A lysine on a beta strand, flanked by a leucine and a valine, puts a positive charge among the hydrophobic side chains of this site. The target is a PepSY domain-containing protein from Gammaproteobacteria, possibly just one domain of it.

Target sequence: MLRLMRMFLLLFAMMLAPNAVALTNQQPEVSKEQATELAQQRFPGKILKVQAESSQYRVRLMQENGRVVTVLVNNRTGQVKRDNK

Starting minibinder, 71 residues: QHHHAAFAGAALAKLSPRARRRARRRFRRFLRRNLGDDDDDNADGLEENSPAYYSTLDSYVKPNGISDDDD

Every structure and binding effect described here is computed, and none is measured. Each round mutates the template, the best binder so far.

## Round 1: D44F

Q: Binder loop residue D44 forms a salt bridge with target K32 and a backbone hydrogen bond with target V50. Does D44F retain, exceed or fall short of the template's predicted binding?

A: It roughly retains it, and the template stays. The backbone bond survives and the ring lies against target K32, perhaps offsetting the lost salt bridge.

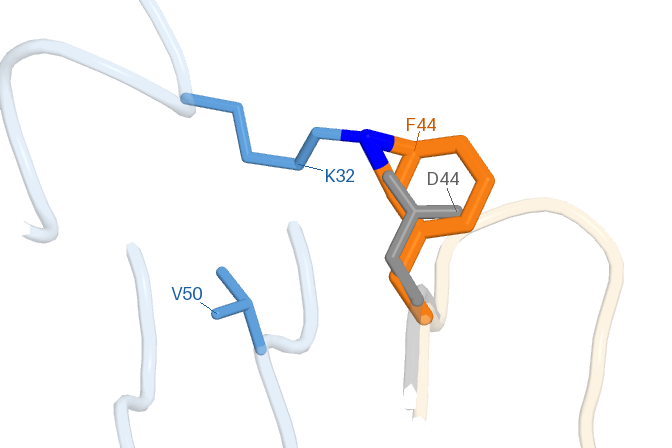
D44F beside target K32 and V50, with the old side chain gray, the new one orange and target residues blue. Each close-up shows one of several predicted models, with close polar atoms joined by dashes; the text follows the consensus of the predictions, so the two can differ.

## Round 2: F30M, A43S, T56M, Y60M

Q: Binder F30 touches target M62 and V68, A43 meets target K49 and Q51, T56 target K46, and Y60 target M62. Are these mutations worth keeping?

A: No, predicted binding declines sharply. No reliable bound arrangement emerges. Stripping aromatic rings from around target M62 may be responsible, but no mutation is tested alone.

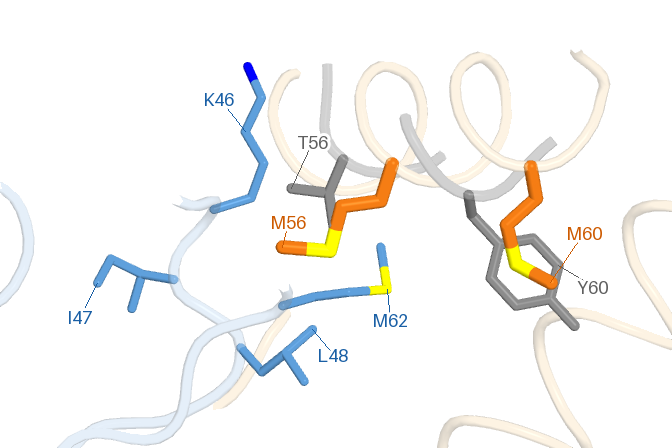
T56M and Y60M with target K46, I47, L48 and M62.

## Round 3: N34Q, D44F, T56E, P63Y

Q: Binder N34 contacts target R60 and V68, D44 target K32 and V50, T56 target K46, and P63 target N65 and G66. Does this set improve predicted binding?

A: No, it is far worse, and the binder cannot be placed with confidence. D44F alone is tolerated, so suspicion falls on the others or the combination.

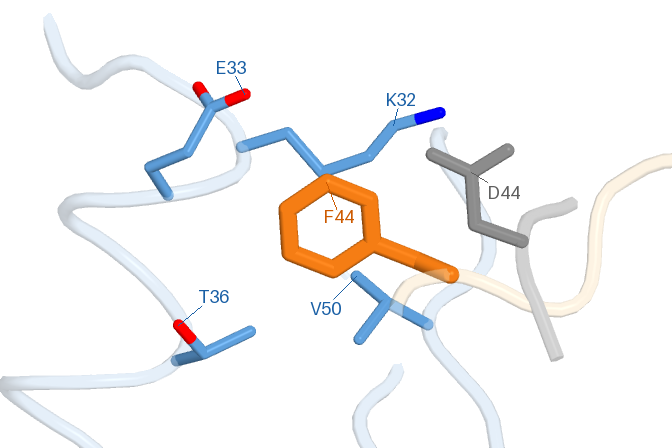
D44F, laid onto the template's pose, with target K32, E33, T36 and V50.

## Round 4: A13S, R29E, N42D, D44S

Q: Binder A13 and R29 have no lasting contacts, N42 pairs its backbone with target A52, and D44 holds target K32 and V50. Is this variant predicted to bind better, worse or the same?

A: About the same, so it is not adopted. Packing on target A52 and the salt bridge disappear, while the backbone bonds persist and may be enough to hold the loop.

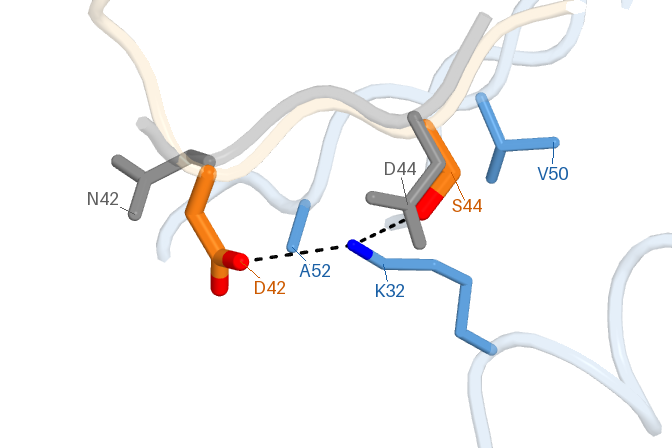
N42D and D44S with target K32, V50 and A52.

## Round 5: N34S, S59Y

Q: Binder N34 contacts target R60 and V68, and S59, in helix 3, rests on target K46. Would these mutations be expected to raise or lower binding?

A: Neither, and the template stands. Binder Y59 spreads over target G45, K46, M62, Q63 and E64, hydrogen-bonding to the backbone of the last, while S34 loses the bond to target R60. The effects may cancel, or both may be small.

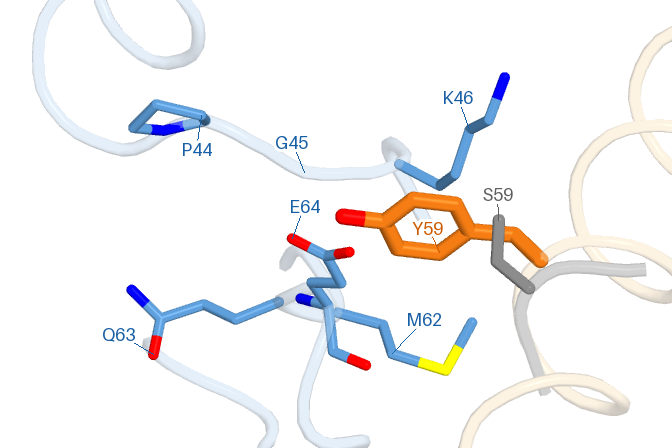
S59Y with target G45, K46, M62, Q63 and E64.

## Round 6: P63A

Q: Binder P63, in helix 3, lies against target loop residues N65 and G66. Does P63A retain, exceed or fall short of the template's modelled binding?

A: It exceeds it and becomes the template. Alanine touches only target N65, so added contact is not the explanation. Proline lacks a backbone NH, and replacing it plausibly steadies the helix.

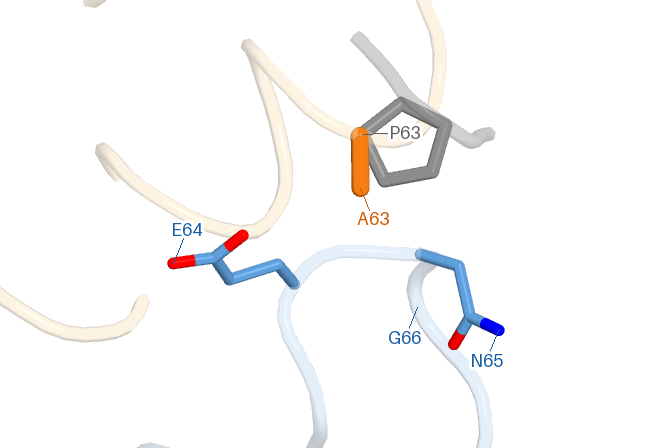
P63A with target E64, N65 and G66.

## Round 7: R24K

Q: Binder R24, in helix 2, makes no persistent contact with the target. Is R24K worth keeping?

A: Not especially; predicted binding barely changes. Lysine preserves the charge and likewise stays out of the interface.

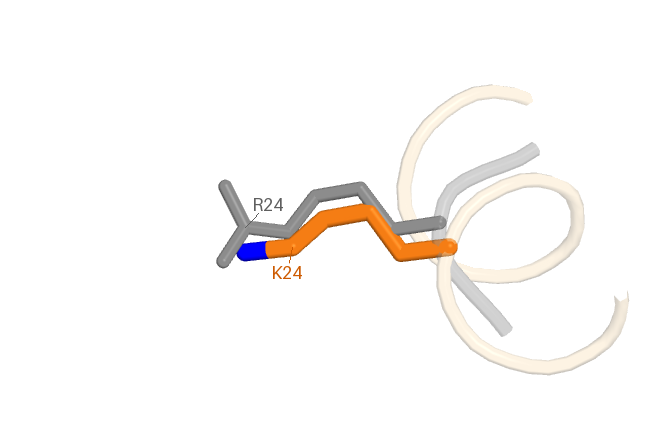
R24K, with no target residue near enough to draw.

## Round 8: G45V, E47K

Q: In the binder loop, G45 only grazes target L48 and K49, and E47 has no steady partner. Does this pair make the binder bind better?

A: Yes, predicted binding goes up, and both mutations enter the template. Binder V45 packs against target K49, while K47 remains unengaged. Valine may add contact and restrain the loop, though the charge reversal could also contribute.

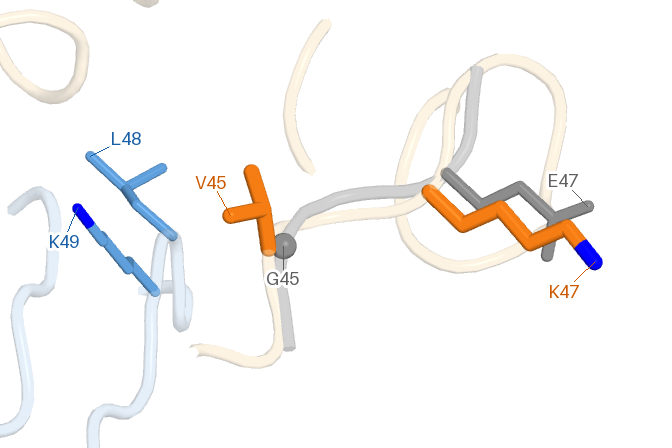
G45V and E47K near target L48 and K49, with the old binder laid onto the new pose.

## Round 9: F30G, L35D, V45Q, L46M

Q: Binder F30 covers target M62 and V68, and L35 target L48, K49 and R60. Binder V45 meets target K49, and L46 target L48. Is this variant's predicted binding better, worse or the same?

A: Much worse, with no dependable complex to inspect. Losing several hydrophobic side chains and putting glycine in helix 2 probably undermines both interface and fold.

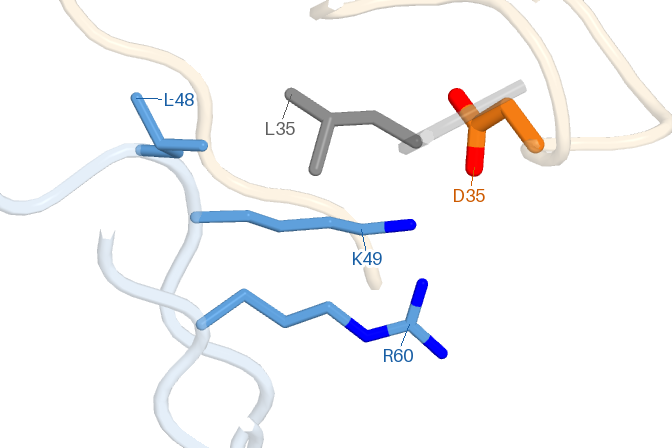
L35D, laid onto the template's pose, with target L48, K49 and R60.

## Round 10: D40A, L46Y

Q: Binder D40 hydrogen-bonds to target Q51, and L46 engages target L48 through packing and backbone pairing. Would these mutations be expected to raise or lower binding?

A: Lower it, most likely. Neither new residue keeps a steady contact, binder A43 leaves target Q51, and D44 releases target K32. The loop seems to loosen, through either mutation or both.

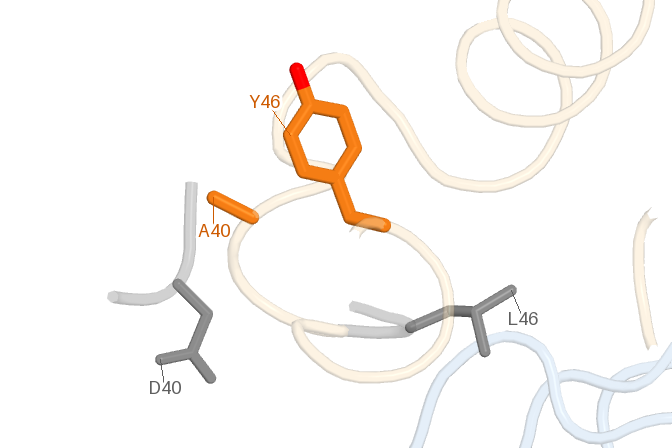
L46Y and D40A, with the old binder laid onto the new pose and no target residue near enough to draw.

## Round 11: D44I, V45L

Q: Binder D44 holds target K32 and V50, and V45 touches target K49. Does this variant retain, exceed or fall short of the template's computed binding?

A: It falls short. The new residues keep those partners, but the salt bridge goes, as does the packing of binder A43 on target Q51 and of binder L46 on target L48. Extra bulk may displace these neighbours.

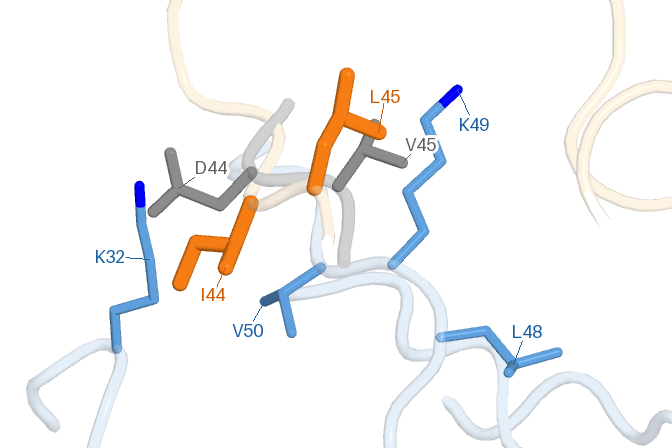
D44I and V45L with target K32, L48, K49 and V50.

## Round 12: K14A, D44Y

Q: Binder K14, in helix 1, has no regular contact, while D44 pairs its charge with target K32. Are these mutations worth keeping?

A: No, predicted binding declines. Binder A14 stays unengaged, and Y44 trades target K32 for packing on target I47 and V50, keeping its backbone bond. That packing may not repay the lost salt bridge.

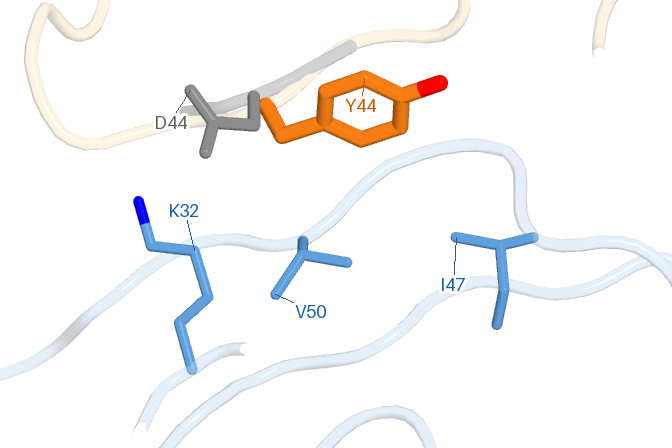
D44Y with target K32, I47 and V50.

## Round 13: D44Y

Q: Binder D44 still contacts target K32 and V50. Does D44Y alone improve binding?

A: No, it is predicted to bind worse. Tyrosine makes the same trade, so the previous decline can be explained without K14A.

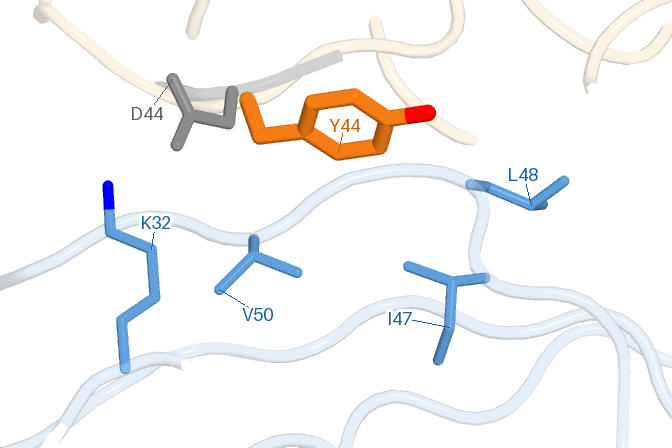
D44Y with target K32, I47, L48 and V50.

## Round 14: D41P, D44Y, D69A, D71Q

Q: Of these binder loop aspartates, only D44 has steady partners, target K32 and V50. Is this variant's predicted binding better, worse or the same?

A: Better, and all four mutations join the template. Binder Y44 again lies on target I47 and V50, and the other new residues make no lasting contact. Binder D38 gains a hydrogen bond to target Q51, and N42 a backbone hydrogen bond to target K32. Since D44Y alone loses ground, its companions matter: proline may shape the loop, or reduced negative charge may help.

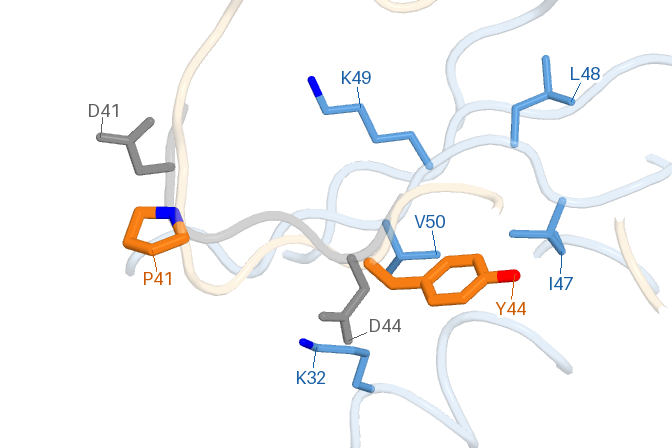
D44Y and D41P with target K32, I47, L48, K49 and V50.

## Round 15: N42M, Y60F

Q: Binder N42 makes a backbone hydrogen bond to target K32, and Y60 rests on target M62. Would these mutations be expected to raise or lower binding?

A: Neither, so the template stays. These contacts persist, suggesting that the asparagine side chain and tyrosine hydroxyl add little.

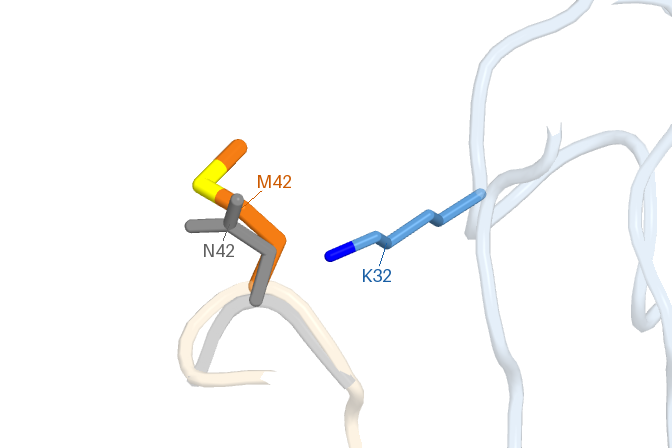
N42M with target K32.

## Round 16: Y44F, V45D, S55E, S59Q

Q: Binder Y44 touches target I47 and V50, V45 meets target K49, and S55 and S59 contact target K46. Does this variant retain, exceed or fall short of the template's predicted binding?

A: It falls short. Yet binder F44 keeps the ring's contacts, D45 and E55 form salt bridges with target K49 and K46 respectively, and Q59 bonds to the backbone of target M62 and Q63. Binder L35 loses its backbone bond to target K49. The new polar contacts may not repay the cost of shedding water.

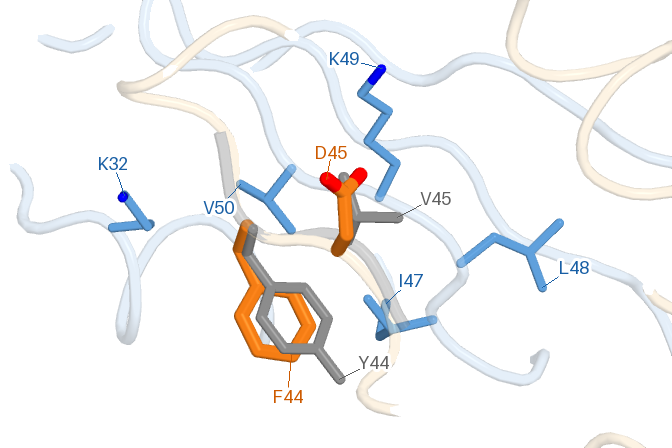
Y44F and V45D with target K32, I47, L48, K49 and V50.

## Round 17: Y44I

Q: Binder Y44 lies against target I47 and V50. Is Y44I worth keeping?

A: No, modelled binding declines. Isoleucine keeps the backbone bond but packs on target K32 instead, and binder D38 loses its bond to target Q51. This version of the loop seems to benefit from a ring's reach.

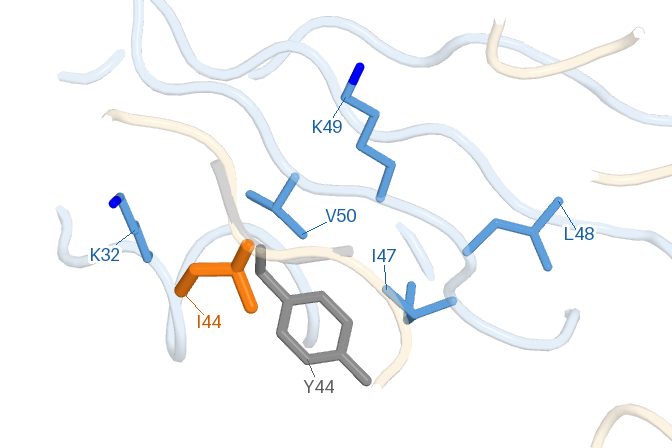
Y44I with target K32, I47, L48, K49 and V50.

## What the target wants

The best design comes from round 14. It carries D41P, D44Y, G45V, E47K, P63A, D69A and D71Q, and is predicted to bind far better than the start.

Final sequence: QHHHAAFAGAALAKLSPRARRRARRRFRRFLRRNLGDDDDPNAYVLKENSPAYYSTLDSYVKANGISDADQ

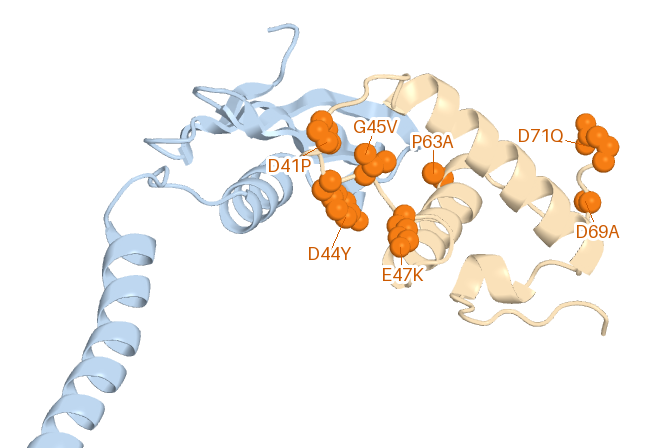
The final complex, with the target pale blue, the binder pale orange and side chains that differ from the start as orange spheres.

The predictions favor a binder loop whose backbone pairs with the target strand, position 44 with target V50 and position 46 with target L48. Around it, they favor binder L31, L35 and L46 on target L48, valine at 45 and aspartate at 38 against target K49, and aromatic rings at 30 and 60 over target M62, though this rests on contacts and grouped mutations. Alanine is preferred to proline at binder position 63. Tyrosine at 44 is favored only in the company of D41P, D69A and D71Q.

The predictions disfavor sets of mutations that strip the hydrophobic contacts, or that include tyrosine at binder position 46 or leucine, glutamine or aspartate at 45. Isoleucine at 44 also fares poorly, and extra salt bridges to the target's lysines do not guarantee better predicted binding.